A tryptophan on a β-strand, with arginines and lysines nearby, marks the site that this antibody Fv addresses on ribonuclease P protein component 2 of Methanococcus maripaludis.

Target: MLKTLPPTLREKKRYVALEIIYEMELSQKDVISVVRNALLNYSGVLGCSRTNPWLIDYGHPYGILRISREEVDTLRSSLSLMGEHKKKPINIRIIGISNSVKHIREKFLHVPHEPYYKVIQKLKRKGPKK

Starting Fv: VH: EVQLVQSGAEVKKPGSSVKVSCKASGGSISDYYVSWVRQAPGQGLEWMGVIRPELDEINYAQKFQGRVTITADESTSTAYMELSSLRSEDTAVYYCARNLGETLFANFGYWGQGTLVTVSS VL: NFMLTQPHSVSESPGKTVTISCTRSSGSIGSNSVQWYQQRPGSAPTTVIYEDDDRPSGVPDRFSGSIDSSSNSASLTISGLKTEDEADYYCQSHTFLRLYGVFGGGTKLTVL

This is the structural model for those sequences.
Amino acid sequence: MLKTLPPTLREKKRYVALEIIYEMELSQKDVISVVRNALLNYSGVLGCSRTNPWLIDYGHPYGILRISREEVDTLRSSLSLMGEHKKKPINIRIIGISNSVKHIREKFLHVPHEPYYKVIQKLKRKGPKK
Amino acid sequence: EVQLVQSGAEVKKPGSSVKVSCKASGGSISDYYVSWVRQAPGQGLEWMGVIRPELDEINYAQKFQGRVTITADESTSTAYMELSSLRSEDTAVYYCARNLGETLFANFGYWGQGTLVTVSS
Amino acid sequence: NFMLTQPHSVSESPGKTVTISCTRSSGSIGSNSVQWYQQRPGSAPTTVIYEDDDRPSGVPDRFSGSIDSSSNSASLTISGLKTEDEADYYCQSHTFLRLYGVFGGGTKLTVL
């Protein structure tokens, strides 16, 4: 496992929005294991190490994966060639790619990011129960 | 081994603000989620908000929106939580917590020692 | 958002096994990882289980975590109870889409 890269190397990362399509809910540990196995099967130990996949966040069926920016095509190929997990059909779709997790959440996963004052105004309109 | 060291206890008047610091020694905060959690006397743990500097991600619990500001100084490995418009019910021990690894948002592996903030007239 | 519900208290004798439940009110318990924290009186919390069933270094293997999808709950199981295990225990999870941490109400474990 590679060490965490320093902040000055952030531009050399890519964040990938994933959708997991499988007959049952996978755990976070299952998801990263499936991704790593797909990379191992396609590109070997060295290729998996170069790709350096890390699951930043997960909430079924969506995930955010961080990889080395040079390995986007490796990930696409690895996931496209993977067809089963525990003898059942699986597909992990790439929904979006960005150098910004904020962009991943807002554009591809549709998690709103609003200015602070707008969030407070929205809460006042709803009359939050507490 | 990472240690989170928080600033000392504070006594504040209602309507004022408090800013609590949380310095990581033996490690970094830049690539990790750092959360703030408080505990009023005799009560349970209450999540206040989170920051991850590397990802430019900040979020606050709805209860504290408009009163809490969480920031970080990556050069000193220090996170800060500022709570304004203090009330007596804000009397609590305030904890910072950093997650164990880069992957999950809220697995608080390291906890600060806590900072008692007392709000009294 | 969702709530995590724990029993207020549990008790058991030294050497026995206790299980503390943590039930999620909406959405699947398996959607997000569950953590467990131990808090002795006057002390900061410490992590005893993270990512559903993993133990940090230094936590004895008599502490174990599990997930039950059918009851939509997580459990902390402590076997071989010792008097030093007497503490408050909190489960915790988070929401993916809003970066929001959620704690259970806490369970006081008494070792009699």

All structures and binding outcomes here are computed, and none is measured. Numbering is sequential along each chain. Each variant derives from the parent sequence, the best design so far, which changes only where stated.

Heavy-chain E54W and L55V with light-chain H94R give a binder predicted to be about as effective as the parent sequence. The tryptophan trades a salt bridge to target R66 for packing against L5 and R10, while the valine retains contact with target Y15 and V101. The arginine pairs with target D57, but light-chain S31 releases target E25. Gains and losses may cancel.

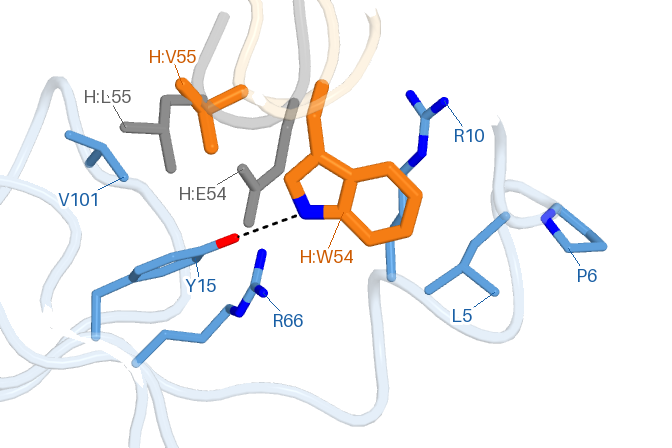
Heavy-chain E54W and L55V (old side chains gray, new orange) are overlaid in the new pose near target L5, R10, Y15, R66 and V101 (blue). Each close-up shows one of several predicted models, with close polar atoms joined by dashes; some don't hold up in repeat predictions, and the text doesn't count them.

Under heavy-chain E102G and light-chain N32Q, predicted binding is preserved. Glycine gives up packing on target W54 and a salt bridge to R66, while glutamine keeps the hydrogen bond to the target Y58 backbone. New heavy-chain contacts with target P115 and Y116 may compensate.

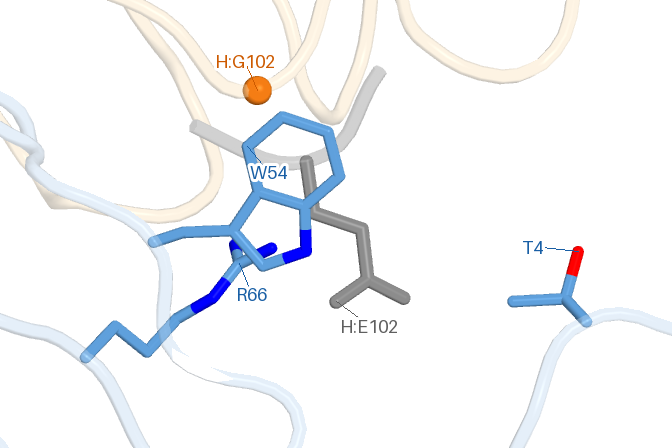
Heavy-chain E102G is shown with target W54 and R66.

In the variant with heavy-chain S30Q and light-chain H94D, modelled recognition is poorer. Heavy-chain position 30 makes no stable contact in either form. The aspartate replaces a marginal contact with a negative charge beside target D57, so repulsion is a plausible cause.

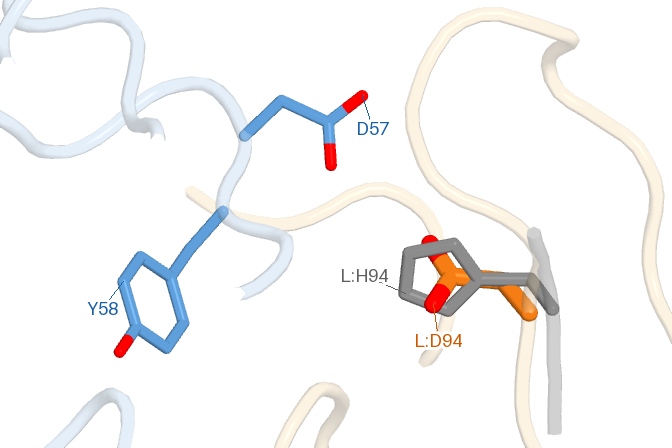
Light-chain H94D is shown with target D57 and Y58.

Heavy-chain E102Q and F105V with light-chain S31V leave predicted binding level with the parent sequence. Glutamine forfeits the salt bridge to target R66, and heavy-chain V105 settles against target I56. Light-chain V31 exchanges hydrogen bonds to target E25 for packing on E25, Y58 and H60 and a backbone bond to Q28. Added packing appears to offset the losses.

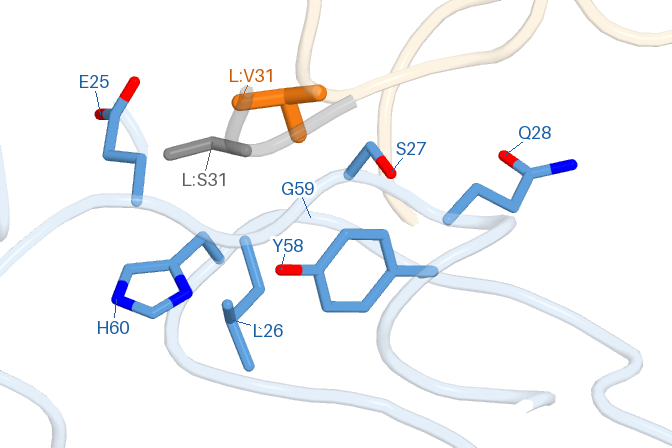
Light-chain S31V is shown with target E25, Q28, Y58 and H60.

Heavy-chain R52F and E102W yield a weaker predicted binder. They remove both a repulsion and a salt bridge with target R66, respectively. The complex cannot be placed reliably, so poor accommodation of the two rings is only a conjecture.

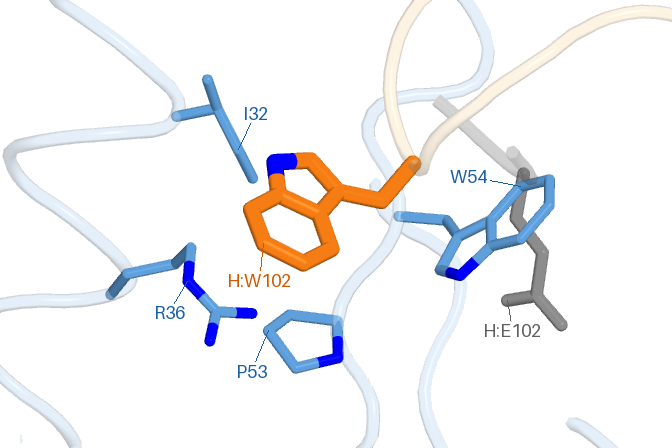
Heavy-chain E102W is overlaid in the new pose near target I32, R36 and W54.

With heavy-chain E54S and light-chain S28N, computed binding is impaired. Asparagine maintains the hydrogen bond to target E25, but serine loses the bonds to target Y15 and R66. Unlike the earlier tryptophan, it supplies nothing in return, which may explain the decline. Light-chain D53 also loses its salt bridge to target K29.

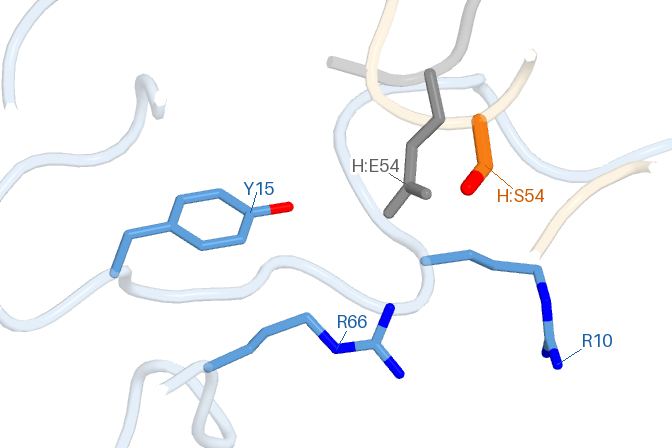
Heavy-chain E54S is shown with target R10, Y15 and R66.

In the light-chain N32I and F96D variant, predicted recognition is far poorer, and no dependable pose emerges. In the parent sequence, light-chain F96 lies against target D57, Y58, G59, Y62, I64 and L109. A carboxylate probably suits this largely nonpolar patch and its aspartate badly. Isoleucine also lacks the amide with which asparagine can bond to the target Y58 backbone.

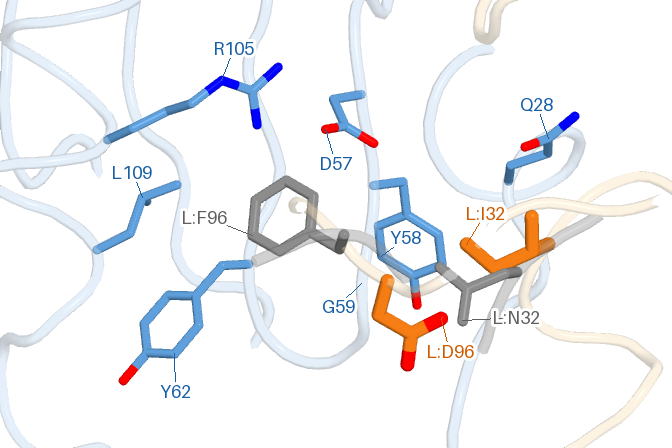
Light-chain F96D and N32I are shown with target D57, Y58, Y62 and L109.

Heavy-chain L104G with light-chain L99M raises predicted binding, and this variant becomes the parent sequence. Leucine packing on target Q28 gives way to a backbone-to-backbone hydrogen bond between glycine and target I56, while heavy-chain T103 gains a bond to the target L55 backbone. Removing the side chain may let the loop approach the strand. Methionine keeps the packing on target R105, and its contribution cannot be separated.

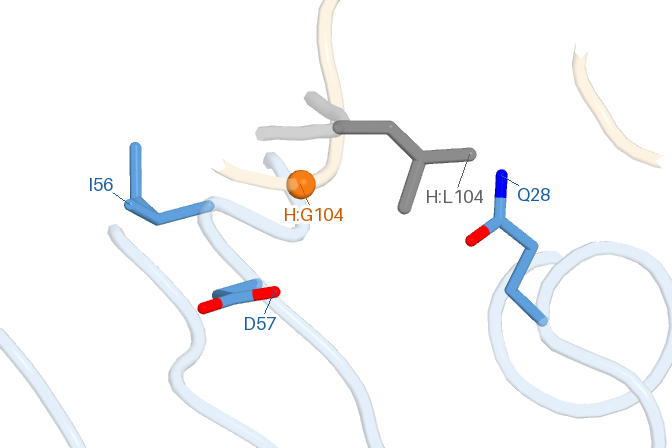
Heavy-chain L104G is shown with target Q28, I56 and D57.

Heavy-chain Y33W with light-chain D52N and T95D makes a stronger predicted binder, and all three mutations are carried forward. Tryptophan loses the tyrosine's hydrogen bond to target R105 and only grazes I56 and R105. Neither mutated light-chain position contacts the target steadily. Elsewhere one hydrogen bond is gained and another lost, so the contacts do not explain the improvement.

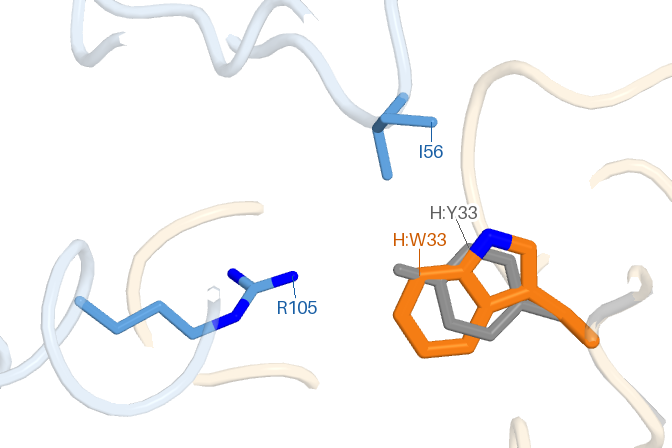
Heavy-chain Y33W is overlaid in the new pose near target I56 and R105.

Under heavy-chain T103R and G104R with light-chain E51K, predicted binding is severely impaired. In the parent sequence, these positions hydrogen-bond to the target L55 backbone, the I56 backbone and Q28, respectively. The variant has no reliable pose, but two long arginines seem unlikely to fit so close to the strand, and the added positive charge may oppose an already basic site.

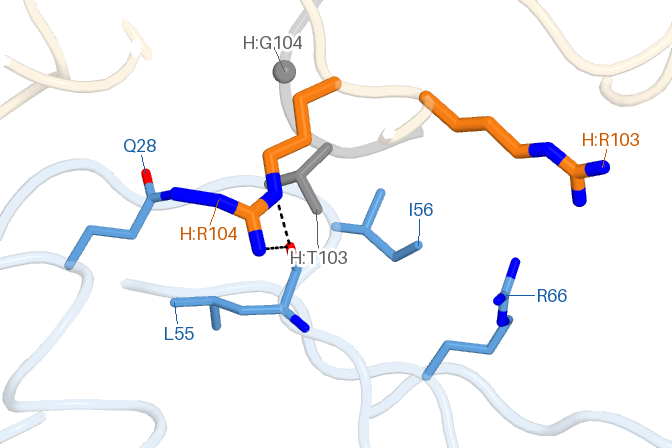
Heavy-chain T103R and G104R are overlaid in the new pose near target Q28, L55, I56 and R66.

In the variant with heavy-chain E57Q and light-chain G30H, modelled recognition is much poorer. Glutamine reduces a salt bridge with target R105 to a hydrogen bond. Histidine adds contacts with target E25, L26 and S27, but light-chain hydrogen bonds to target D57 and Y58 disappear. Either mutation could be responsible, and these modest changes do not fully explain so large a drop.

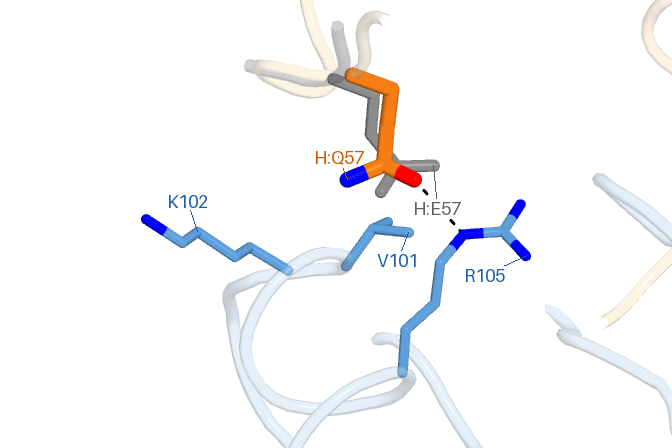
Heavy-chain E57Q is shown with target V101, K102 and R105.

Heavy-chain W33F and N107Y lower predicted binding. Both positions gain contact, phenylalanine with target D57 and tyrosine with target Q28. The pose shifts, however, and heavy-chain G104 and light-chain N32 lose their bonds to the target backbone, which may outweigh the new packing.

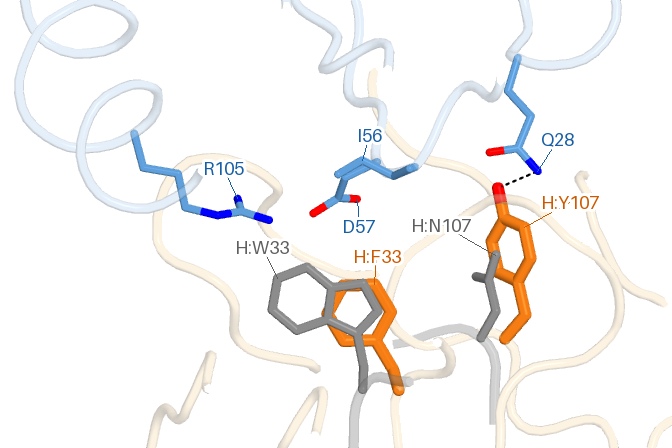
Heavy-chain W33F and N107Y are shown with target Q28, I56 and D57.

Heavy-chain R52Y, I58T and F105L produce a binder expected to be stronger, which becomes the parent sequence. Tyrosine removes a positive charge near target R66 and rests against Y15 and I56. Leucine packs against target D57 and bonds to it through its own backbone, whereas phenylalanine only brushed it. Heavy-chain position 58 still has no steady contact. In the shifted pose, heavy-chain D31 and Y32 reach target W54, and D31 pairs with target R66. These gains apparently outweigh the lost salt bridge between heavy-chain E57 and target R105.

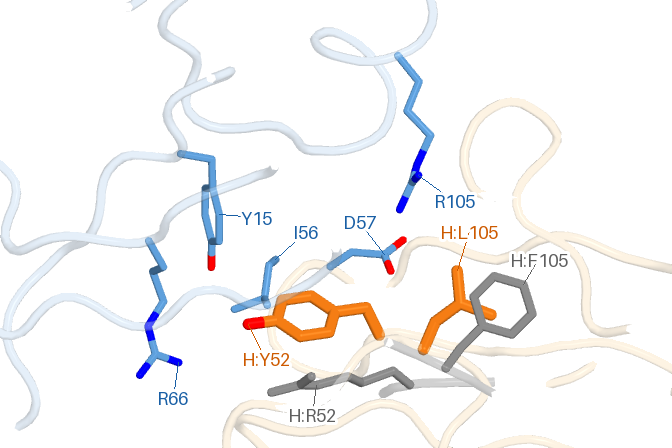
Heavy-chain R52Y and F105L are shown with target Y15, I56, D57 and R66.

With heavy-chain Y32W and light-chain S28Y and F96L, computed binding is greatly impaired. Tryptophan scarcely reaches target W54, and the new tyrosine loses the serine's hydrogen bond to target E25. Leucine contacts only target Q28 and D57, leaving most of the phenylalanine's patch. Hydrophobicity alone may be insufficient there, although all three losses could contribute.

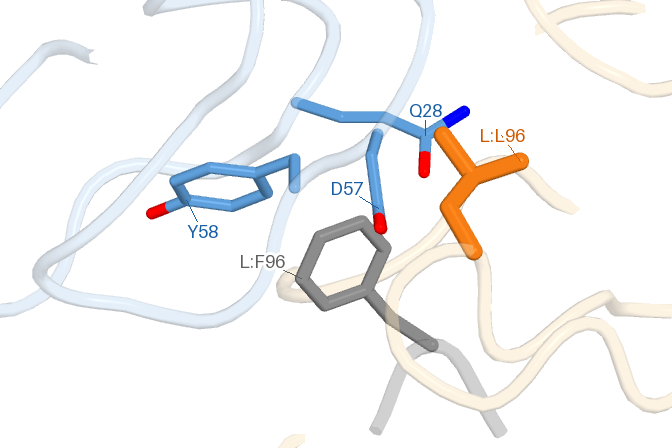
Light-chain F96L is overlaid in the new pose near target Q28, D57 and Y58.

In the heavy-chain D31R, E102L and L105D variant, predicted recognition is far poorer. Arginine replaces salt bridges to target K13 and R66 with a like charge beside R66. Leucine gains packing along target L55 to Y58 but sacrifices a salt bridge to R36. The new aspartate loses contact with target D57, plausibly through repulsion. Together the mutations appear to undo the charge pairing.

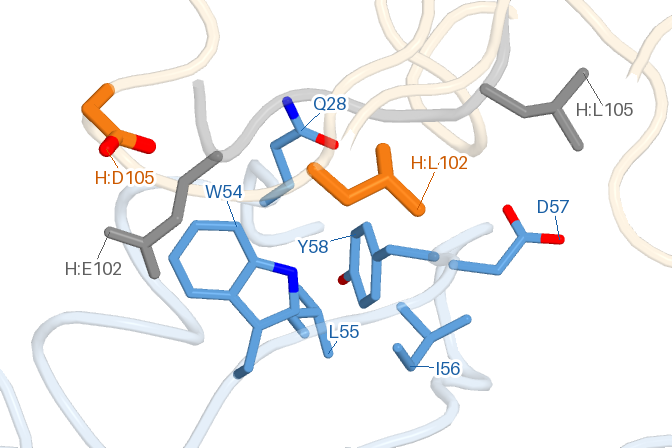
Heavy-chain E102L and L105D are overlaid in the new pose near target Q28 and W54 to Y58.

Light-chain E51K, F96Q and L97T bring predicted binding down. Lysine lies against target Q28 and K29, and threonine contacts target R105 and H110 in place of L109. Glutamine bonds to the target Y62 backbone but lacks the ring's packing on Y58, G63, I64 and L109, again suggesting that coverage of this patch matters.

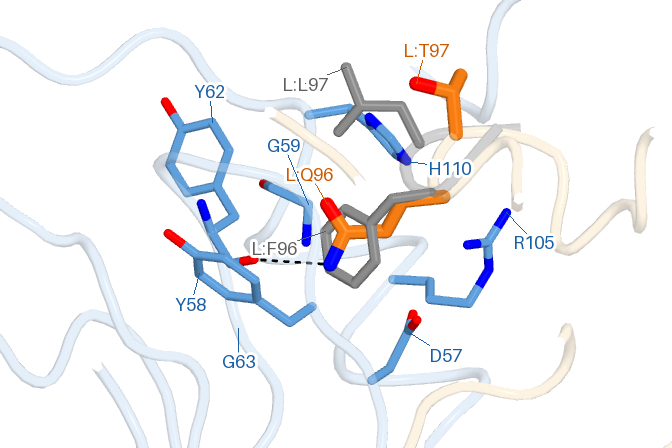
Light-chain F96Q and L97T are shown with target D57, Y62, R105 and H110.

The best design combines heavy-chain Y33W, R52Y, I58T, L104G and F105L with light-chain D52N, T95D and L99M. It is predicted to bind far better than the starting Fv, through a confidently modelled interface.

Final Fv: VH: EVQLVQSGAEVKKPGSSVKVSCKASGGSISDYWVSWVRQAPGQGLEWMGVIYPELDETNYAQKFQGRVTITADESTSTAYMELSSLRSEDTAVYYCARNLGETGLANFGYWGQGTLVTVSS VL: NFMLTQPHSVSESPGKTVTISCTRSSGSIGSNSVQWYQQRPGSAPTTVIYENDDRPSGVPDRFSGSIDSSSNSASLTISGLKTEDEADYYCQSHDFLRMYGVFGGGTKLTVL

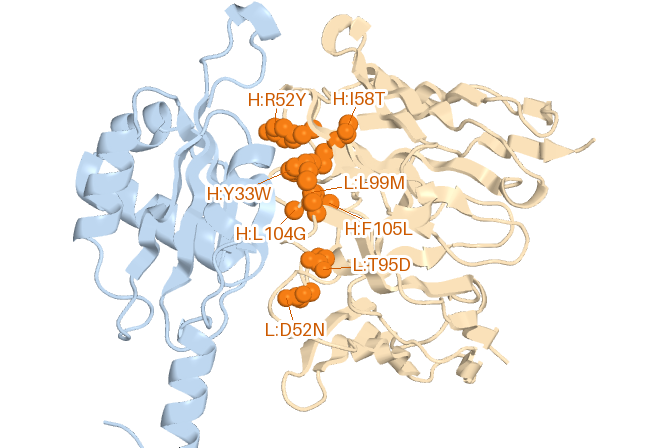
The final complex is shown with the target pale blue, the binder pale orange and the mutated side chains as orange spheres.

The predictions favor a binder that fits closely along the target strand from W54 to G59. On the light chain, this means the aromatic ring of F96 over the patch around target Y62, I64 and L109, supported by a small hydrogen-bonding residue at 28 for target E25 and aspartates at 53 and 54 for target K29. On the heavy chain, it means glycine at 104, leucine at 105, and tyrosines at 32 and 52 for target W54, Y15 and I56. Acidic heavy-chain residues at 31, 54 and 102 complement target K13, R36 and R66, while heavy-chain E57 hydrogen-bonds to target S100 through K102.

The predictions disfavor aspartate beside target D57, positive charge beside target R66, arginines at heavy-chain 103 and 104, and aliphatic or polar replacements for light-chain F96. Because every variant combines mutations, these preferences remain inferences at the level of single positions.